# Mutating a minibinder against a putative response regulator

The target was a putative two-component system response regulator from Desulfobacteraceae.

Target sequence: MKNSNNATILIVDDTKTNVDVLVHTLKGQYKLGVALNGKDAVRFATTHHPQLILLDIIMPEMDGFQVCRTLKANPETRGIPIIFITAMDNEIHRRKCIECGGADYITKPFVAAEIKQKIRHHITPA

Starting binder: PPSPEDRIRIRYDPKEELVIVYIYDYDDGWIIYYLGEEYLEAILEFLEARGLEPEIVGGELDLEVELSEEELEELLSALYEFRRRRRRRR

Predicted complex (target, then binder):
């Protein structure tokens, strides 16, 4: 997949084990950026313009929905597809994903095939 | 997996208030951590405590240091622990 080899994915999660799983799943296919909180995620996206963001919902101080709203309000970053990471697949979370402008979501625990499939579906060309 | 590079690169961008840590993977290229500037001191203290001496590679704010896989894992764990301490202090 030519475009995926040059594409950058930003992983936003404040839990080391979650980041480790995502990095191991995706390395070799994408360039990876990591941010440990919402504030640094916004700085990364604005500076490096990743082709997709994997965004944990539950984070202290600035949660994932707030990050998503911030990025979608900015013309320079609103085009970046955002896939949320959630512990629960329920109607409340699905509705909030849509309202923030998120592209999709992935449930924990992670399934490598699902992660890769959803990324391929949404990712923008580098 | 292929033999990973044992080196990381640390760049401080004071204009953007960021510390950028580049971890090289032979097959994948760089894995990049974007951290707030407050992490710079924590990284330098980690290196000093272990006798690891970074080399300046592009300017005074651009450093490279050789780490074993174990040392890299310890560094990454320390960054997450530093974040938790900052949260508690607020």
């Amino acid at each position: 997949m030519k475009n995926s080899n040059n594409a950058t994915i930003l992983i936003v999660d404040d839990t080391k084990t979650n980041v480790d799983v995502l990095v191991h799943t995706l390395k070799g296919q994408y360039k990876l950026g990591v941010a440990l909180n919402g504030k640094d995620a916004v700085r990364f996206a604005t500076t490096h313009h990743p082709q997709l963001i994997l965004l944990d919902i539950i984070m202290p101080e600035m949660d994932g929905f707030q990050v998503c709203r911030t990025l979608k309000a900015n013309p320079e970053t609103r085009g970046i597809p955002i896939i949320f990471i959630t512990a629960m697949d329920n109607e409340i979370h699905r509705r909030k994903c849509i309202e923030c402008g998120g592209a999709d979501y992935i449930t924990k625990p992670f399934v490598a095939a699902e992660i890769k499939q959803k990324i391929r579906h949404h990712i923008t060309p580098a | 997996p292929p033999s990973p590079e044992d080196r990381i690169r640390i760049r401080y961008d004071p204009k953007e208030e960021l510390v950028i840590v580049y971890i090289y993977d032979y097959d994948d290229g760089w894995i990049i951590y974007y951290l707030g500037e407050e992490y710079l001191e924590a990284i330098l203290e980690f290196l000093e405590a272990r006798g690891l001496e970074p080399e300046i590679v592009g300017g005074e704010l651009d450093l490279e240091v050789e780490l074993s896989e174990e040392e890299l894992e310890e560094l990454l764990s320390a960054l997450y622990e530093f974040r938790r301490r900052r949260r508690r202090r607020r």

All structures and changes in binding were predicted rather than measured.

## Design 1

With Y to F at binder position 80, the predicted bond with the target was stronger than in the starting design. This ring, on helix 2, lay against target D14, T15, K16 and L36, and without its hydroxyl it also reached V19. The partly hydrophobic site probably preferred a wholly nonpolar ring. This design became the reference, the best so far and the basis for further mutations.

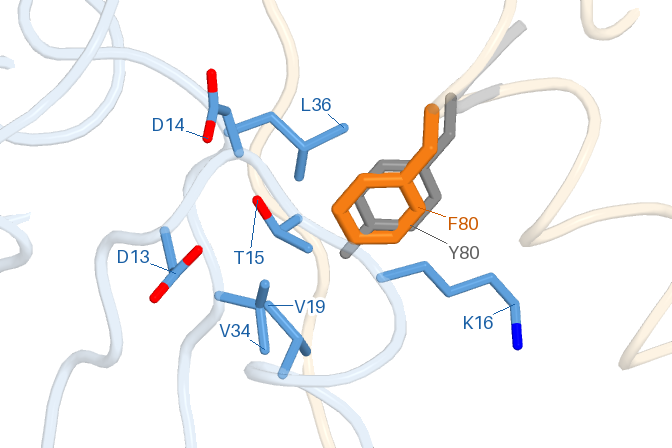
Y to F at position 80, with the old side chain gray, the new one orange and target residues, including K16, V19 and L36, blue. Only one of the repeated predictions is pictured each time, with dashes for its possible hydrogen bonds; the discussion ignores those that don't recur across predictions.

## Design 2

Mutating I to A at position 32, L to N at 35, E to R at 73 and R to F at 83 seemed to hurt predicted binding badly. No reliable complex emerged. In the reference, binder I32 and L35 on strand 3 ran along target L32 to L36, while E73 and R83 formed salt bridges with target K16 and D14. Several of these interactions may have suffered together.

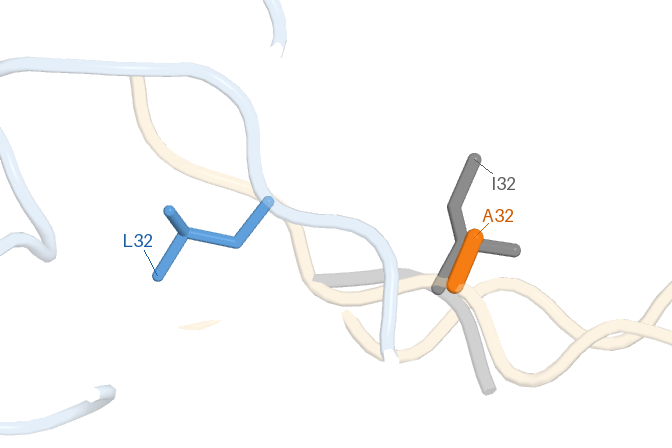
I to A at position 32, beside target L32.

## Design 3

The variant with D to F at position 28, E to I at 37, E to D at 73 and F to K at 80 was modelled as a severely compromised binder. Its placement was uncertain. Replacing the binder's F80 ring with a positive charge beside target K16 was a plausible cause, though it was not tested alone.

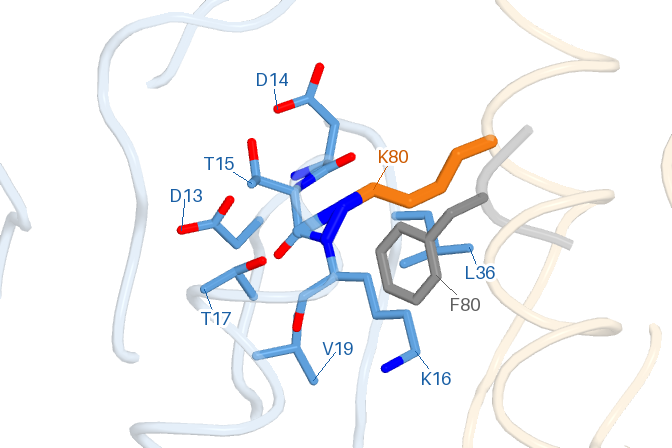
F to K at position 80, with target D14, K16, V19 and L36.

## Design 4

Once I to V at position 32, Y to L at 34 and 39, and L to E at 76 were introduced, predicted binding became far weaker. The binder could not be placed with confidence. Its Y34 had rested against target R43, F44 and H48, so losing that ring may have mattered, but the other mutations could not be excluded.

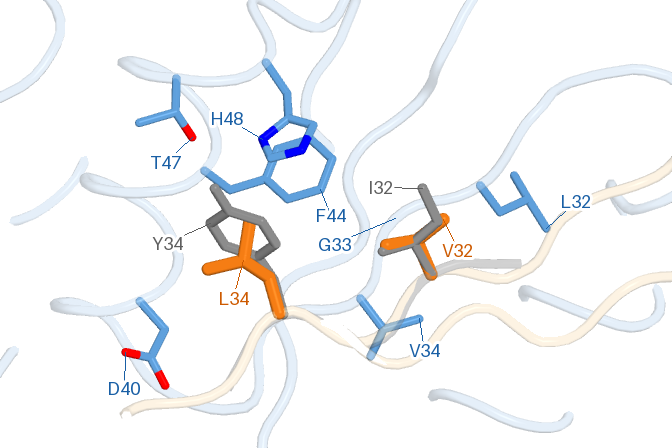
Y to L at position 34 and I to V at 32, with target L32, V34, F44 and H48.

## Design 5

Carrying D to H at position 28, Y to I at 33, S to W at 77 and R to K at 84, the binder was expected to bind about as before. It shifted on the target, gaining a salt bridge from its E16 to target R43 but losing links that included E73 to target K16 and G36 to target D40. Gains and losses may have cancelled, and the reference stood.

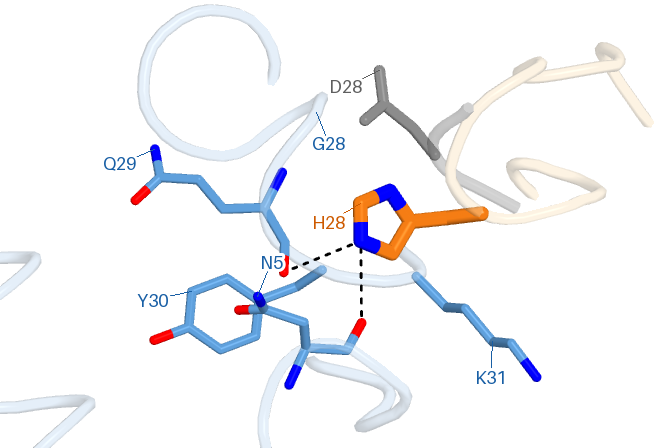
D to H at position 28, near target G28 and K31, with the old binder laid onto the new pose.

## Design 6

With W to Y at position 30, L to G at 76, R to K at 83 and R to H at 84 in place, the modelled binder appeared to match the reference. Binder Y30 added backbone pairing with target L32. K83 gave up the arginine's salt bridge to target D14 and its hold on L36, bonding to the D14 backbone instead. The trade looked roughly even and was not kept.

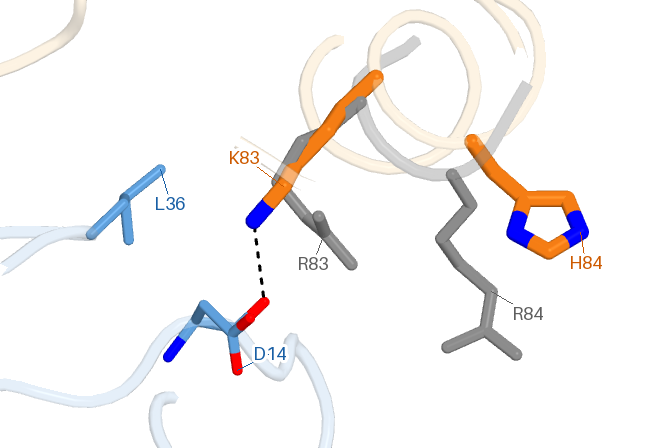
R to K at position 83 and R to H at 84, near target D14 and L36, with the old binder superposed on the new pose.

## Design 7

In the variant with Y to M at position 34, predicted binding was about as strong as in the reference. Methionine kept the backbone pairing with target V34 and still leaned on R43 and F44, but lost contact with H48. A flexible hydrophobic side chain apparently sufficed here, without ring or hydroxyl. The reference kept its tyrosine.

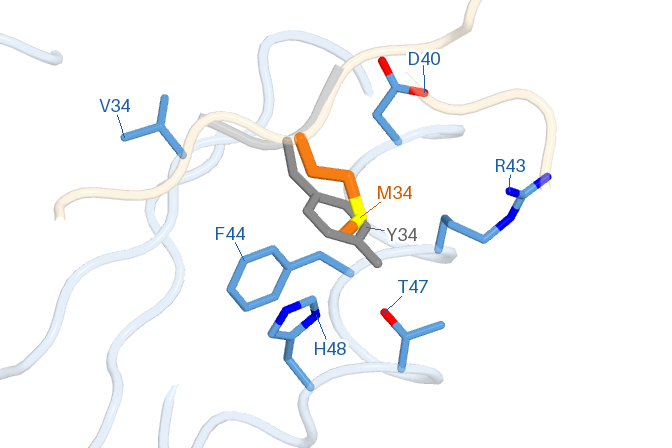
Y to M at position 34, with target V34, R43, F44 and H48.

## Design 8

Changing G to R at position 36, E to S at 73 and R to N at 83 seemed to hurt computed binding greatly. Binder R36 gained a salt bridge to target D40, and N83 exchanged target D14 for N37. The bridge to target K16 disappeared, as did binder L18's contact with target R43 and Y34's hydrogen bond to target H48. A bulky arginine replacing glycine may have disturbed that end of the strand.

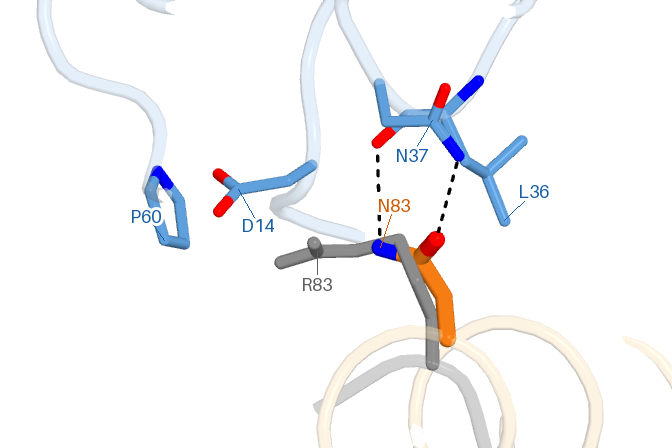
R to N at position 83, with target D14, L36 and N37.

## Design 9

The variant with W to Y at position 30, I to V at 32 and R to N at 83 behaved as an improved binder in the prediction, and became the reference. Binder V32 preserved the strand pairing, and Y30 only grazed target L32. N83 lost the bridge to target D14 but kept the hydrogen bond to the L36 backbone and added one to N37, interactions well suited to a short amide. No mutation could be credited alone, but N83 now looked an unlikely sole cause of the decline in design 8.

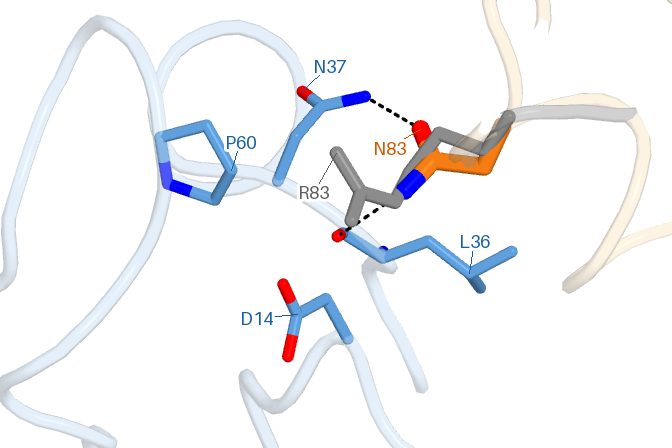
R to N at position 83, among target D14, L36, N37 and P60.

## Design 10

Once L to E at position 35, L to F at 79, F to R at 80 and R to K at 87 went in, the design became a much weaker predicted binder, with no dependable docking. Binder L35 and F80 had both covered target L36. Putting charges on both probably spoiled that hydrophobic patch.

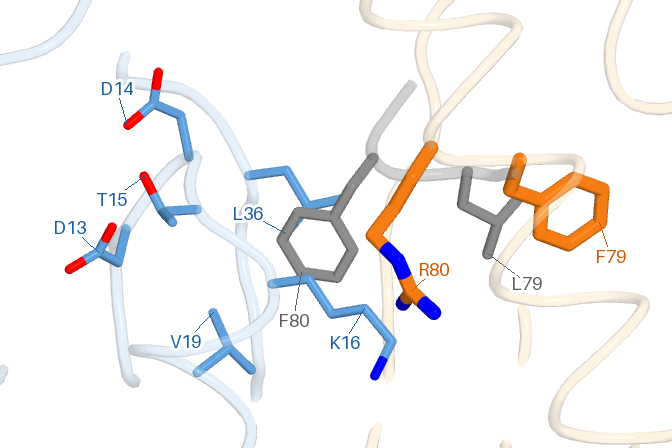
F to R at position 80 and L to F at 79, with target K16, V19 and L36.

## Design 11

Given L to I at position 18, G to S at 36, S to Q at 77 and F to T at 80, the binder was predicted to bind less readily. The first three positions kept their contacts. T80 still met target K16 and L36 but no longer D14, T15 or V19, and binder R87 lost its bridge to target D14. Threonine was probably too small to replace the ring.

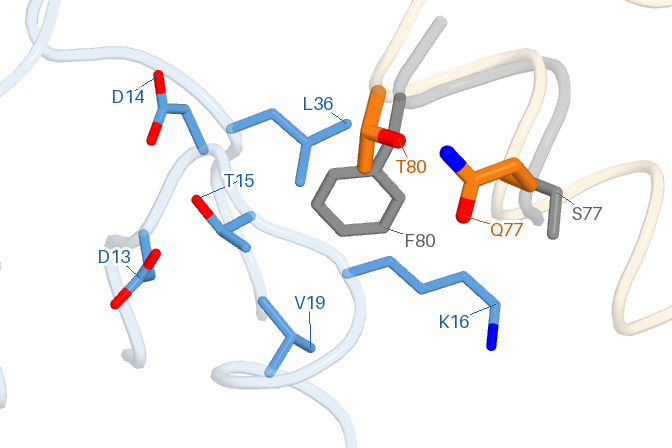
F to T at position 80 and S to Q at 77, with target D14, T15, K16, V19 and L36.

## Design 12

With E to H at position 73 in place, the binder appeared to equal the reference in predicted affinity. The glutamate on helix 2 had paired with target K16 while sitting near the negative D20. Histidine hydrogen-bonded to K16 instead, so relief from repulsion may have offset the lost salt bridge. E73 was retained.

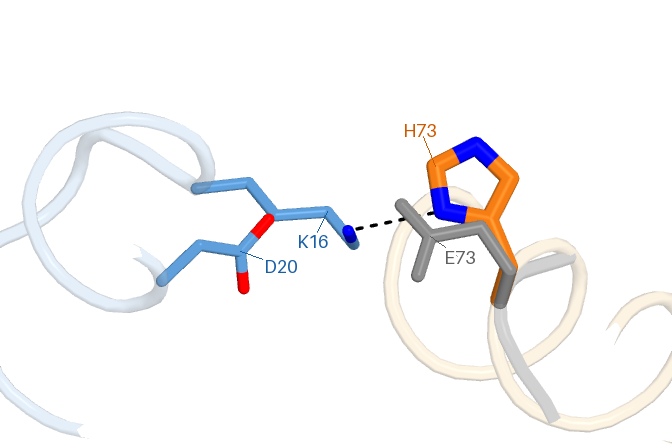
E to H at position 73, with target K16 and D20.

## Design 13

In the variant with Y to D at position 34, L to Q at 35, S to N at 77 and R to M at 86, the computed bond with the target was far weaker. The contacts changed too little to explain this: the strand pairing survived, and binder D34 and Q35 still met target F44 and L36, respectively. The likely cost was stripping water from polar groups to press them against hydrophobic ones.

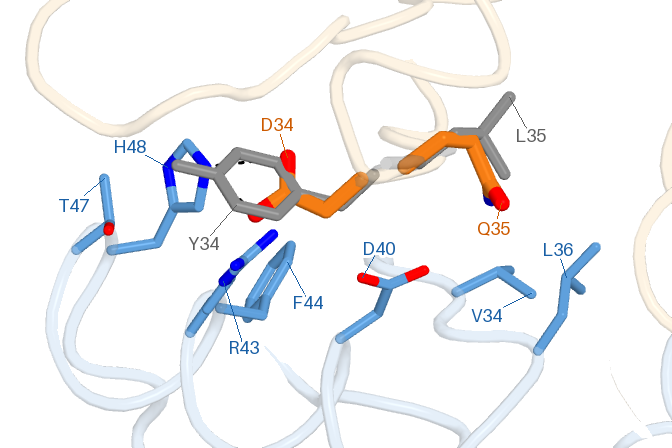
Y to D at position 34 and L to Q at 35, with target L36, F44 and H48.

## Design 14

Mutating I to E at position 20, Y to F at 33, R to A at 87 and R to Q at 90 seemed to help predicted binding, and all four entered the reference. On binder strand 2, E20 hydrogen-bonded to target H48, where isoleucine had made no lasting contact. F33 stayed against target V34 and L36, and Q90 only brushed target E61. A87 lost the bridge to target D14 but still touched P60 and E61. New salt bridges joined binder E17 to target R43 and binder R86 to target E61, so part of the gain may have been indirect.

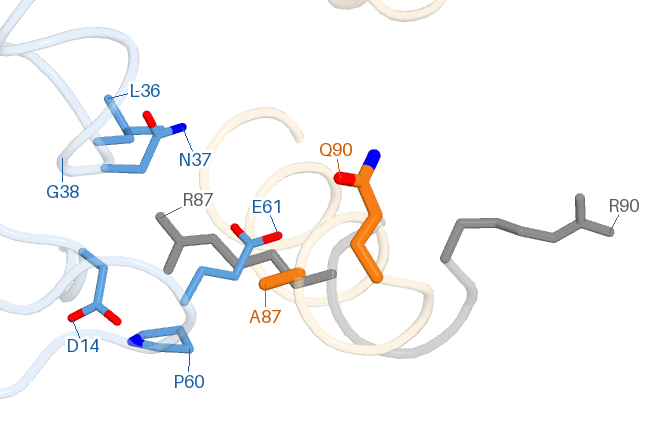
R to A at position 87 and R to Q at 90, with target D14, P60 and E61.

## Design 15

The variant with E to I at position 5, D to S at 13 and L to T at 35 behaved as a compromised binder in the model. Binder positions 5 and 13 had no persistent target contact before or after. T35 let go of target L36 and merely skimmed D40. That lost hydrophobic contact probably outweighed new ones from binder F33 to target V19 and binder Y39 to target N37.

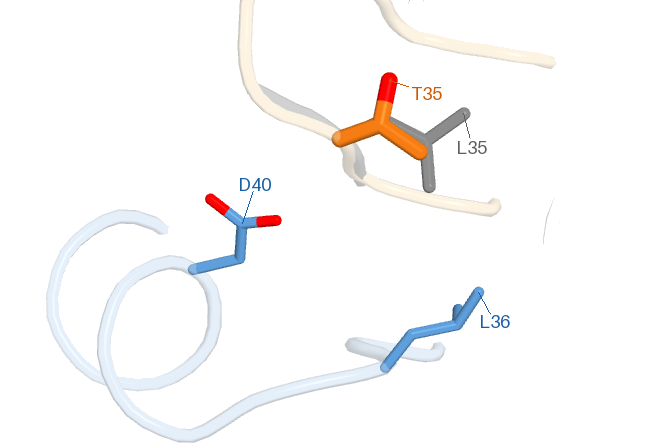
L to T at position 35, with target L36 and D40.

## Design 16

Once E to R at position 16, E to D at 20, I to P at 31 and L to D at 76 were introduced, expected binding became far weaker. The binder's shorter D20 lost target H48, though R16 picked it up. Binder D76 bridged to target K16 but approached the like charge of target D20. P31 still touched target V23, yet proline lacks an amide hydrogen and may have distorted binder strand 3. The reference was unchanged.

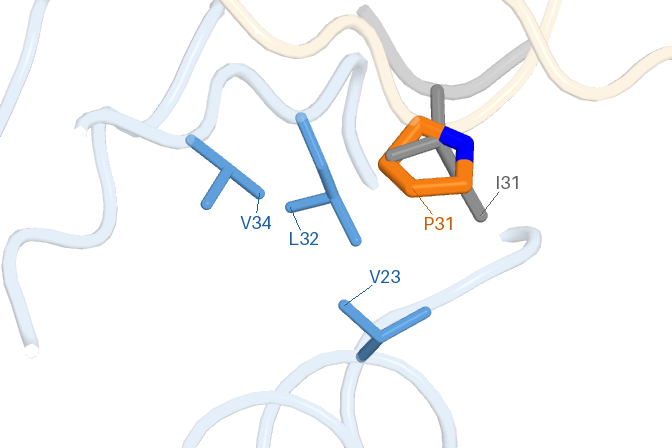
I to P at position 31, with target V23, L32 and V34.

## What the target wants

Design 14 was the best overall, with far better predicted binding than the start. It combined I to E at position 20, W to Y at 30, I to V at 32, Y to F at 33 and 80, R to N at 83, R to A at 87 and R to Q at 90.

Final binder: PPSPEDRIRIRYDPKEELVEVYIYDYDDGYIVFYLGEEYLEAILEFLEARGLEPEIVGGELDLEVELSEEELEELLSALFEFNRRRARRQ

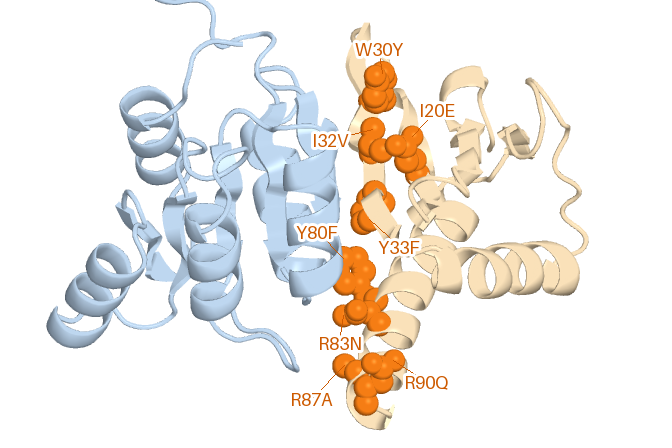
The final complex, with the target pale blue, the binder pale orange and side chains that differ from the start as orange spheres.

The predictions favored a binder strand paired through positions 32 and 34 with the backbone of target L32 and V34, and lined with hydrophobic side chains. Binder I31 met target V23, F33 and L35 covered target L36, and tyrosine or methionine at 34 faced target F44. On helix 2, phenylalanine at 80, against target K16, V19 and L36, gave the only improvement traced to a single mutation.

Around this core, the favored design offered polar partners: N83 for target N37 and the L36 backbone, E17 for target R43, E20 for target H48, D25 for target K27 and R86 for target E61. Their individual value was not isolated, and position 73 accepted either glutamate or histidine beside target K16.

The predictions argued against charged or small residues at binder position 80 and polar ones at 35. More tentatively, they disfavored aspartate at 34, proline at 31 and arginine at 36. All of these warnings came from designs with several mutations.